The target is a YetF C-terminal domain-containing protein from Paenibacillus.

Target sequence: MPAQIKYASLPLPLIMNGKVMDKNLEQISQTRFWLKNQIQFRGLKHFKEINLCTLDHKGRMYIVTGE

Starting minibinder sequence: HEGEEEDEDLNEDEEEIMMLFAQFIHAFADGDEKLARKHLRKLIKFASNSPRDAKRKLKKLFRQFQRQYAGEMTDEMREIFKEVWKLFEEYLDQ

Here is the predicted structure of the unmutated complex.
């Protein structure tokens, strides 16, 4: 079962300019391991490919890849 | 080991722009047109007072998002994106 997402701080960026926002992951009680799995399910391999990754209170994740 | 051709860290304006962008795209995804337009105006106002590099980063974000999610947009979403580009012409492209 996936961990519950905390609602108070969403929507949040989890990756900006290829760098993981660890403070934001901590706010939603998630890890870099969880985040890696999330992007891998979407066909991506590395955080550095991602310009922006956001998550909302409904669990929707948007990923904007760099060129 | 990762070979890191690291760009510099985001400055405070760029971080704020990305936070505001997140608020916009999720209101946009909810279909809450009024809230999405409110966040868009707030984002454009903030960016208009930001350095040129931050404005370019915001424009790139909008372009990338539109391209990557074009097939999932409703007619209402496409209308909001026409407003995005008008606001760039009016306030951000210098």
């Amino acid at each position: 079962m996936p961990a519950q997402i905390k609602y108070a701080s969403l929507p949040l960026p989890l990756i900006m300019n290829g760098k993981v926002m660890d403070k934001n992951l901590e706010q939603i009680s998630q890890t870099r391991f969880w985040l890696k799995n999330q992007i891998q399910f979407r066909g991506l391999k590395h955080f550095k490919e991602i310009n922006l990754c956001t998550l909302d209170h409904k669990g929707r994740m948007y990923i904007v890849t760099g060129e | 080991h990762e070979g890191e051709e690291e760009d510099e860290d985001l400055n405070e304006d760029e971080e704020e722009i990305m936070m505001l962008f997140a608020q916009f795209i999720h209101a946009f995804a909810d279909g809450d047109e009024k809230l999405a337009r409110k966040h868009l105006r707030k984002l454009i106002k903030f960016a208009s007072n930001s350095p040129r590099d931050a404005k370019r980063k915001l424009k790139k974000l909008f372009r990338q998002f539109q391209r990557q999610y074009a097939g999932e947009m409703t007619d209402e979403m496409r209308e909001i994106f026409k407003e995005v580009w008008k606001l760039f012409e009016e306030y951000l492209d210098q």

Nothing here is measured: all structures and effects on binding are computed predictions.

## Variant 1: Glu15Leu

Problem: The binder's Glu15, in helix 1, only grazes target Met16. Does Glu15Leu give better predicted affinity than the starting design has?

Solution: No, predicted affinity is poorer. The variant cannot be placed reliably on the target, so contacts offer no explanation.

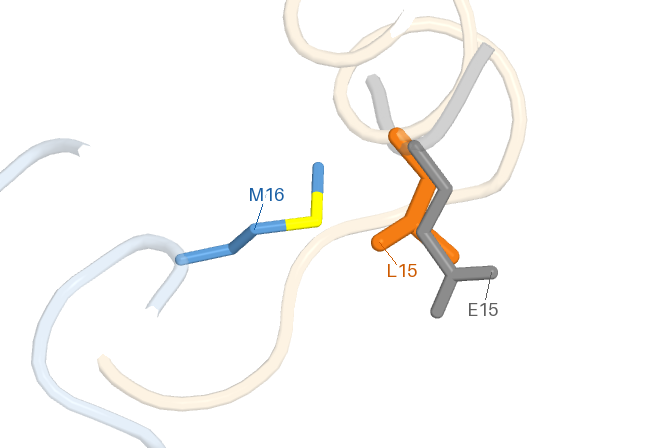
Glu15Leu beside target Met16, with the old side chain gray, the new one orange and the target blue. Only one of the repeated predictions is pictured each time, with dashes for its possible hydrogen bonds; a bond that most other predictions lack is treated as absent in the text.

## Variant 2: Leu61Phe

Problem: Binder Leu61, in helix 3, rests against target Leu52. Is Leu61Phe a gain, a loss or neutral for binding?

Solution: A predicted loss. No dependable binding arrangement emerges, but the rigid ring may fit poorly in a space suited to leucine.

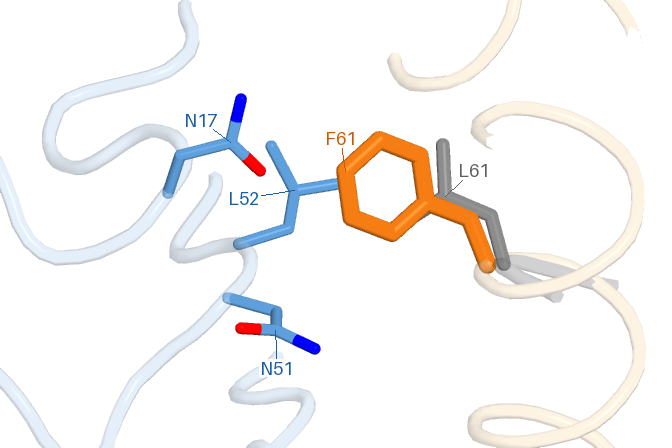
Leu61Phe with target Asn17, Asn51 and Leu52.

## Variant 3: His26Val

Problem: Binder His26, in helix 1, touches target Pro11, Thr54, Leu55, Asp56 and Tyr62, hydrogen bonding to Thr54 and Asp56. Is His26Val worth synthesizing for tighter binding?

Solution: No, it is predicted to bind far worse, and its placement is uncertain. A wholly nonpolar side chain may be a poor match for this partly polar patch.

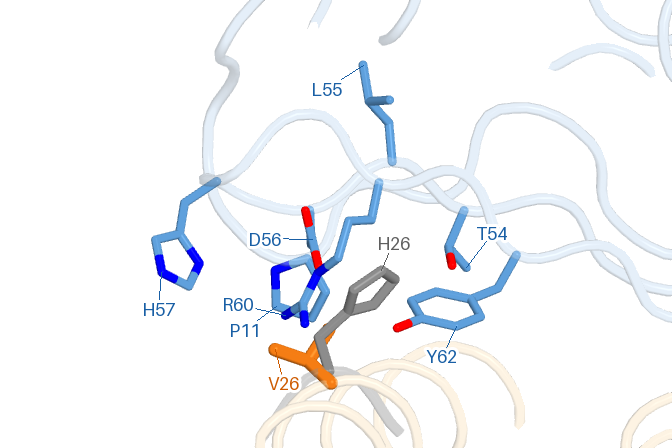
His26Val with target Pro11, Thr54, Asp56 and Tyr62.

## Variant 4: Glu6Ala and Asp30Asn

Problem: The binder's loop residue Glu6 has no lasting target contact. Its Asp30, in helix 1, forms salt bridges with target Lys58 and Arg60 but lies near the like-charged Asp56. Do Glu6Ala and Asp30Asn improve affinity?

Solution: No, computed affinity is poorer. Binder Ala6 stays unengaged, Asn30 hydrogen bonds to target Arg60, and binder Lys60 gains a salt bridge to target Glu67. Losing the original salt bridges may outweigh the relief from repulsion, though neither mutation is tested alone.

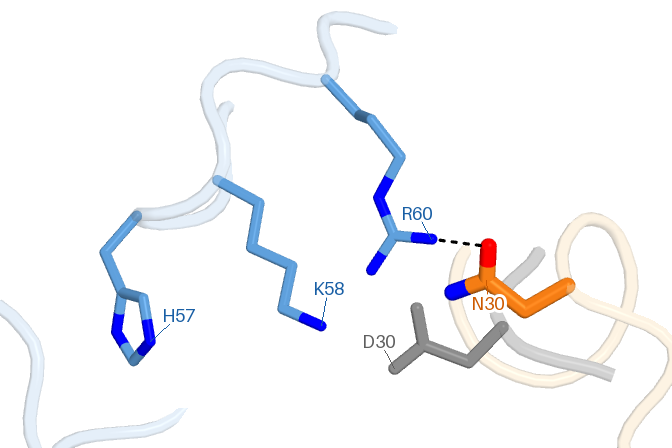
Asp30Asn with target His57, Lys58 and Arg60.

## Variant 5: Ala22Leu

Problem: Binder Ala22, in helix 1, sits against target Thr54. Should Ala22Leu be labelled gain, loss or neutral?

Solution: A large loss in predicted binding, with no trustworthy bound structure. Alanine probably lets the helix lie close to the target strand, leaving little room for leucine.

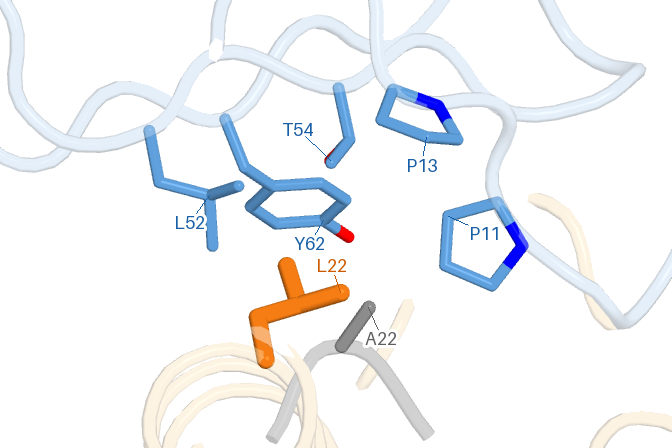
Ala22Leu with target Pro13, Leu52 and Thr54.

## Variant 6: Glu6Lys and Phe21Trp

Problem: The binder's loop residue Glu6 lacks a regular partner, while its Phe21, in helix 1, meets target Leu52. Is Glu6Lys with Phe21Trp worth making?

Solution: No, it is expected to bind far worse, and its position on the target is unresolved. Tryptophan may be too bulky, but the charge reversal could also contribute.

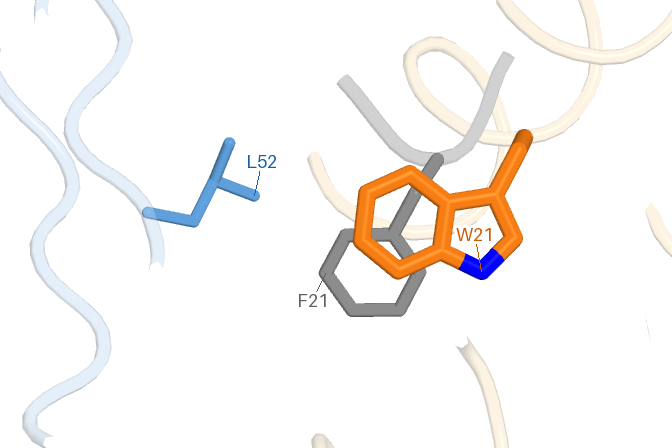
Phe21Trp with target Leu52.

## Variant 7: Met18Tyr

Problem: Binder Met18, in helix 1, lies against target Met16 and Leu52. Does Met18Tyr give better affinity than the starting design has?

Solution: Yes, far better predicted affinity, making this the best design so far. Tyr18 keeps both contacts and adds packing and a hydrogen bond with target Asn51. Its broad ring probably covers this surface better than flexible methionine does. Met18Tyr is carried forward.

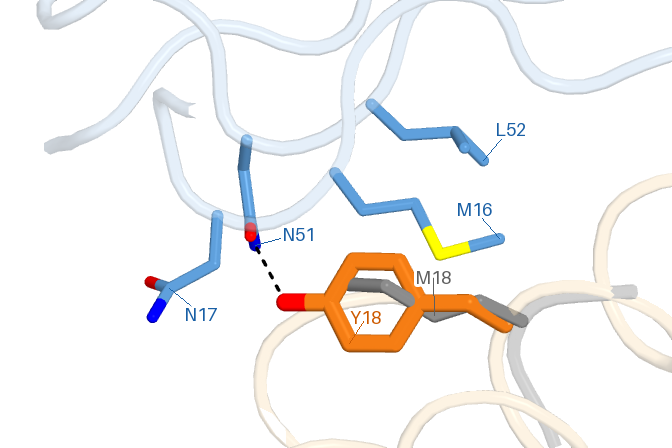
Met18Tyr with target Met16, Asn17, Asn51 and Leu52.

## Variant 8: His26Asn and Gln64Tyr

Problem: Binder His26 touches target Pro11 and Tyr62 and hydrogen bonds to Thr54 and Asp56. Binder Gln64, in helix 3, touches target Val64 and hydrogen bonds to Asn51 and the Thr65 backbone. Is His26Asn with Gln64Tyr a gain, a loss or neutral?

Solution: A large predicted loss against the best design so far, without a reliable complex to inspect. Either mutation could disturb polar contacts or packing, and their effects cannot be separated.

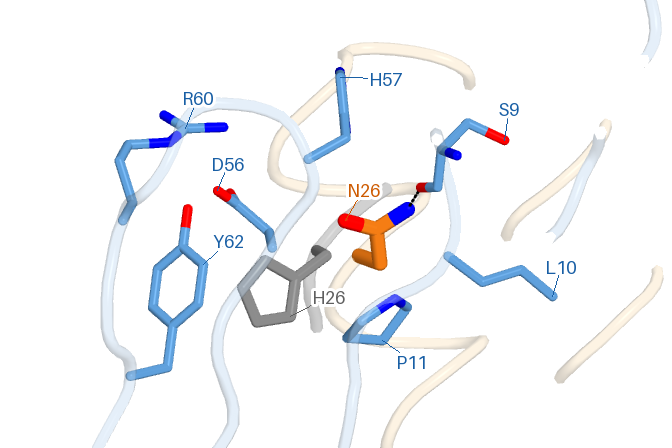
His26Asn with target Pro11, Asp56 and Tyr62.

## Variant 9: Glu15Ile

Problem: Binder Glu15 still just brushes target Met16. Is Glu15Ile worth synthesizing?

Solution: No, it is predicted to bind worse. Ile15 makes the same faint contact, so packing does not explain the result. As with leucine, a hydrophobic group may bring little to this peripheral site while removing a useful charge.

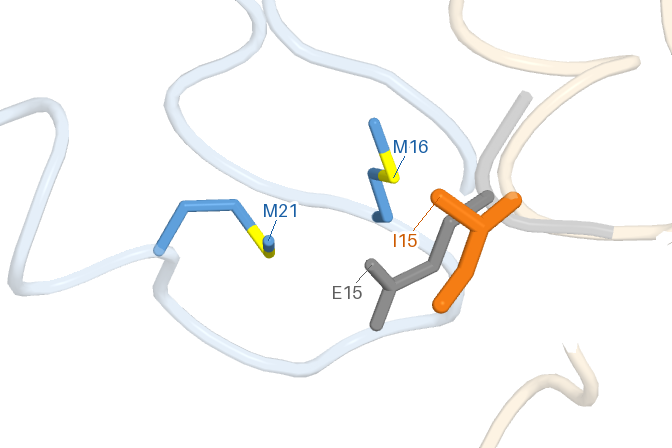
Glu15Ile with target Met16 and Met21.

## Variant 10: Ala29Val

Problem: Binder Ala29, in helix 1, touches target Tyr62, and its backbone hydrogen bonds to target Arg60. Does Ala29Val improve affinity?

Solution: No, modelled affinity is about equal, and the mutation is not kept. Val29 retains the Tyr62 contact but loses the hydrogen bond. Shifts elsewhere may cancel out: for example, binder Tyr18 reaches target Asn17, while binder His26 loses its bond to target Asp56.

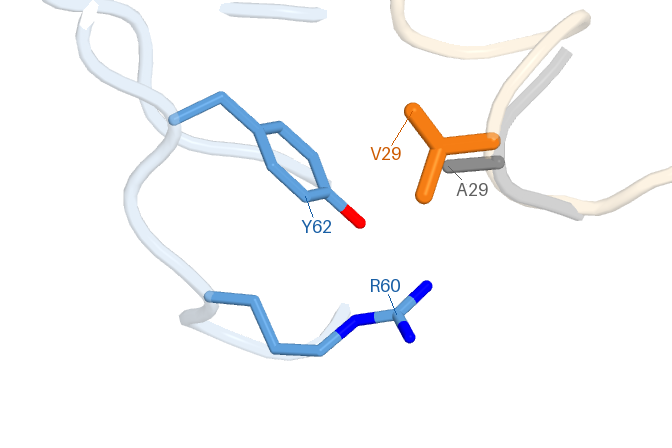
Ala29Val with target Arg60 and Tyr62.

## Variant 11: Glu15Gly and Leu61Ile

Problem: Binder Glu15 skims target Met16, and binder Leu61 leans on target Leu52. Is Glu15Gly with Leu61Ile a gain, a loss or neutral?

Solution: A large predicted loss. Gly15 still skims Met16 and Ile61 meets target Asn51, Leu52 and Val64, so the contacts reveal no obvious cause. Both replacements, especially glycine, favor helices less than the originals and might destabilize the binder.

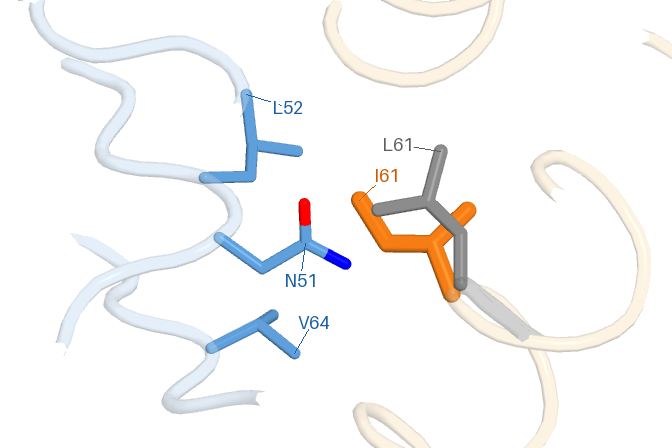
Leu61Ile with target Asn51, Leu52 and Val64.

## Variant 12: Ala29Met and Gln64Asn

Problem: Binder Ala29 contacts target Tyr62 and Arg60, while binder Gln64 engages target Asn51, Val64 and Thr65. Is Ala29Met with Gln64Asn worth making?

Solution: Yes, it is predicted to bind better, and both mutations join Met18Tyr in the best design so far. Met29 keeps only the Tyr62 contact, and Asn64 only the hydrogen bond to the Thr65 backbone. Binder Leu61 shifts from target Leu52 to Asn51. Methionine may fit well against the aromatic ring, but neither mutation can be credited alone.

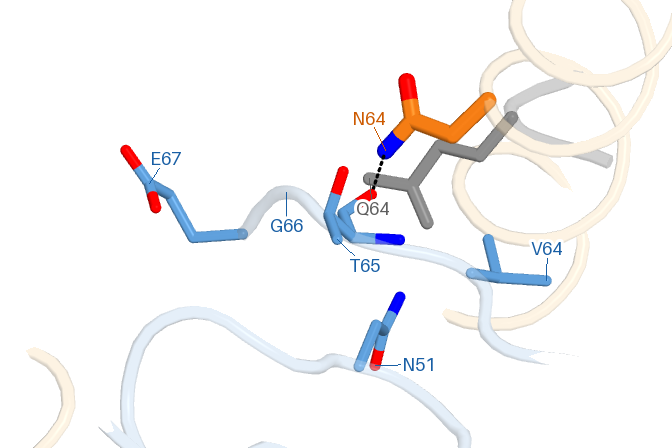
Gln64Asn with target Asn51, Val64 and Thr65.

## Variant 13: Asp9Asn and Ile25Phe

Problem: The binder's loop residue Asp9 forms a salt bridge with target Lys19. Its Ile25, in helix 1, nestles against target Thr54 and Tyr62. Do Asp9Asn and Ile25Phe improve affinity?

Solution: No, predicted affinity is far poorer. Asn9 hardly reaches Lys19, and Phe25 leaves Thr54 to lie along target Tyr62, Ile63 and Val64. Binder Tyr69 also loses its contact with target Tyr62. The missing charge, the added bulk or both may be responsible.

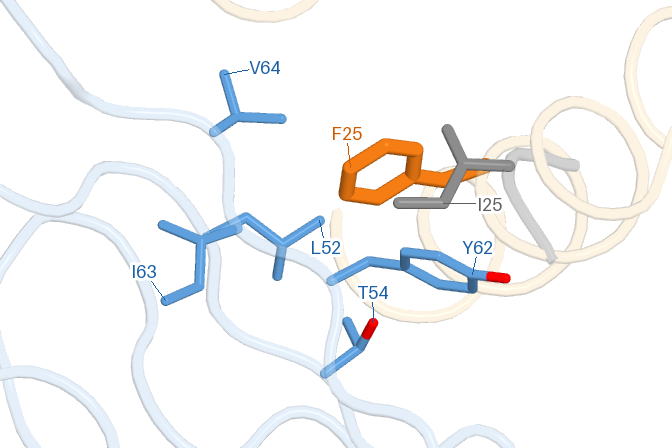
Ile25Phe with target Thr54, Tyr62, Ile63 and Val64.

## Variant 14: Ile25Arg

Problem: Binder Ile25 offers a compact hydrophobic group to target Thr54 and Tyr62. Is Ile25Arg a gain, a loss or neutral?

Solution: A large predicted loss. Arg25 touches target Tyr62 and Val64. Despite new contacts elsewhere, target Thr54 loses its packing with binder Ala22 and its hydrogen bond with binder His26. The long, charged side chain probably unseats this stretch of helix 1.

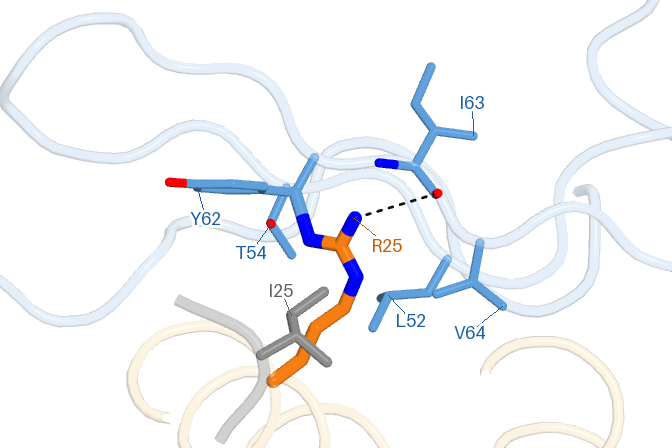
Ile25Arg with target Thr54, Tyr62 and Val64.

## Variant 15: Tyr18Phe

Problem: Binder Tyr18 covers target Met16, Asn17, Asn51 and Leu52 and hydrogen bonds to Asn51. Is Tyr18Phe worth synthesizing for tighter binding?

Solution: Probably not; predicted binding looks unchanged, so tyrosine stays. Phe18 touches only Met16 and Leu52. This suggests that the aromatic ring, more than the hydrogen bond, accounts for the earlier gain over methionine.

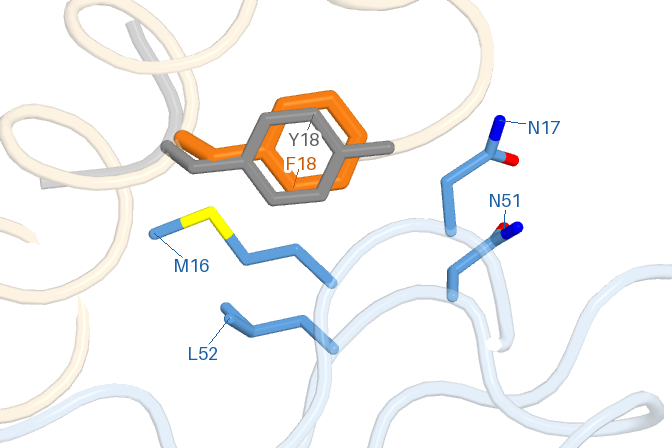
Tyr18Phe with target Met16, Asn17, Asn51 and Leu52.

## Variant 16: His26Phe

Problem: Binder His26 lies among target Pro11, Leu55 and Tyr62 and hydrogen bonds to Thr54 and Asp56. Does His26Phe give better affinity than the best design so far has?

Solution: No, computed affinity is poorer. Phe26 touches only target Asp56 and His57, with no hydrogen bonds. The larger, nonpolar ring seems unable to settle where histidine does.

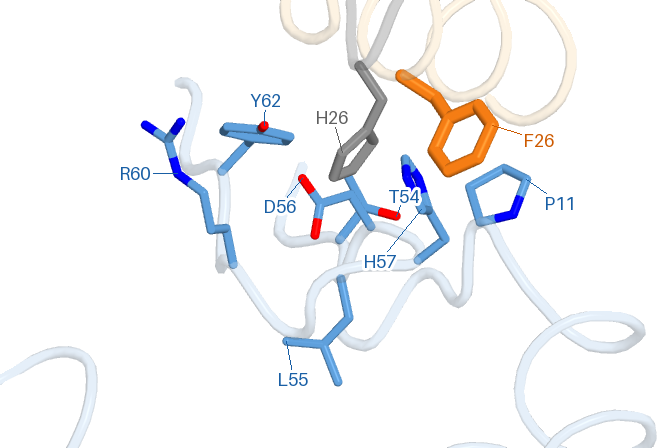
His26Phe with target Pro11, Thr54, Asp56 and His57.

## Variant 17: Leu10Ile

Problem: The binder's loop residue Leu10 rests on target Met16 and Asn17. Is Leu10Ile a gain, a loss or neutral?

Solution: Neutral in the prediction, so leucine stays. Ile10 meets target Met16 and Lys19, while target Asn51 trades its hydrogen bond with binder Tyr18 for one with binder Asn64. The loop apparently accommodates either hydrophobic shape.

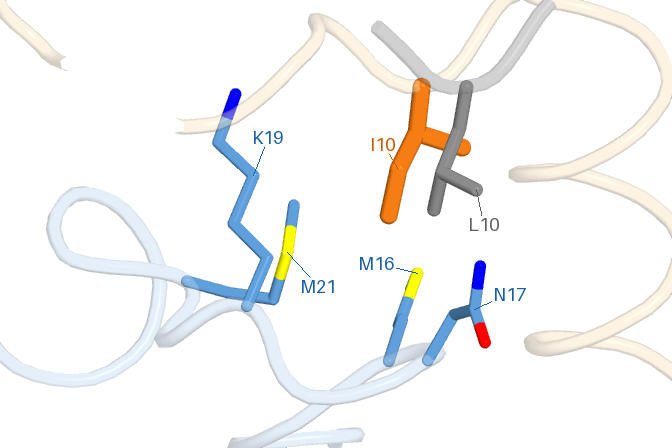
Leu10Ile with target Met16, Asn17 and Lys19.

## Variant 18: His26Thr

Problem: Binder His26 hydrogen bonds to target Thr54 and Asp56 and touches Pro11, Leu55 and Tyr62. Is His26Thr worth making for tighter binding?

Solution: Probably not; predicted binding is about the same, and histidine stays. Thr26 touches only Pro11. Binder Asp9 also loses its salt bridge to target Lys19, and binder Tyr18 its contact with target Leu52. The contacts do not explain this tolerance, but histidine's hydrogen bonds appear dispensable here. Threonine's hydroxyl may suit the site better than valine's methyl, although valine was tried in an earlier design.

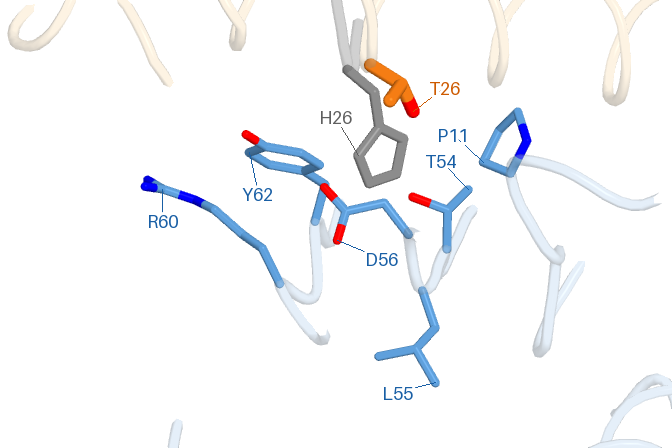
His26Thr with target Pro11, Thr54, Asp56 and Tyr62.

## The final design

The best design overall is variant 12, carrying Met18Tyr, Ala29Met and Gln64Asn. It is predicted to bind far better than the starting design, and its interface is modelled with confidence.

Final sequence: HEGEEEDEDLNEDEEEIYMLFAQFIHAFMDGDEKLARKHLRKLIKFASNSPRDAKRKLKKLFRNFQRQYAGEMTDEMREIFKEVWKLFEEYLDQ

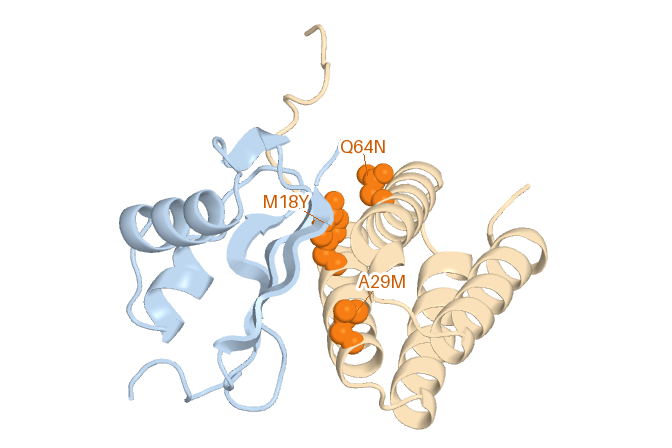
The final complex, with the target pale blue, the binder pale orange and the Met18Tyr, Ala29Met and Gln64Asn side chains as orange spheres.

## What this target wants

The predictions favor a binder that lays helices 1 and 3 across the target's strands. The clearest preference is for an aromatic ring, tyrosine or phenylalanine, at binder position 18, over target Met16 and Leu52. Helix 1 also does best with small Ala22 against target Thr54 and compact, hydrophobic Ile25 against target Thr54 and Tyr62. Binder position 26 accepts histidine or threonine, though polarity alone may not suffice, since asparagine fares badly in a double mutation.

Binder Met29, on target Tyr62, and binder Asn64, bonded to the target backbone, are favored as a pair. Leucine remains the preferred residue at binder position 61. The binder's Met19, Phe65, Gln68 and Tyr69 add packing or hydrogen bonds, but no alternatives are tested.

The predictions argue against extra bulk at binder positions 22, 25 and 61, arginine at 25, valine or phenylalanine at 26, and hydrophobic replacements for Glu15. Less firmly, because the evidence comes from paired mutations, they favor keeping binder Phe21 on target Leu52, and the binder's acidic Asp9 and Asp30 opposite target Lys19 and Arg60.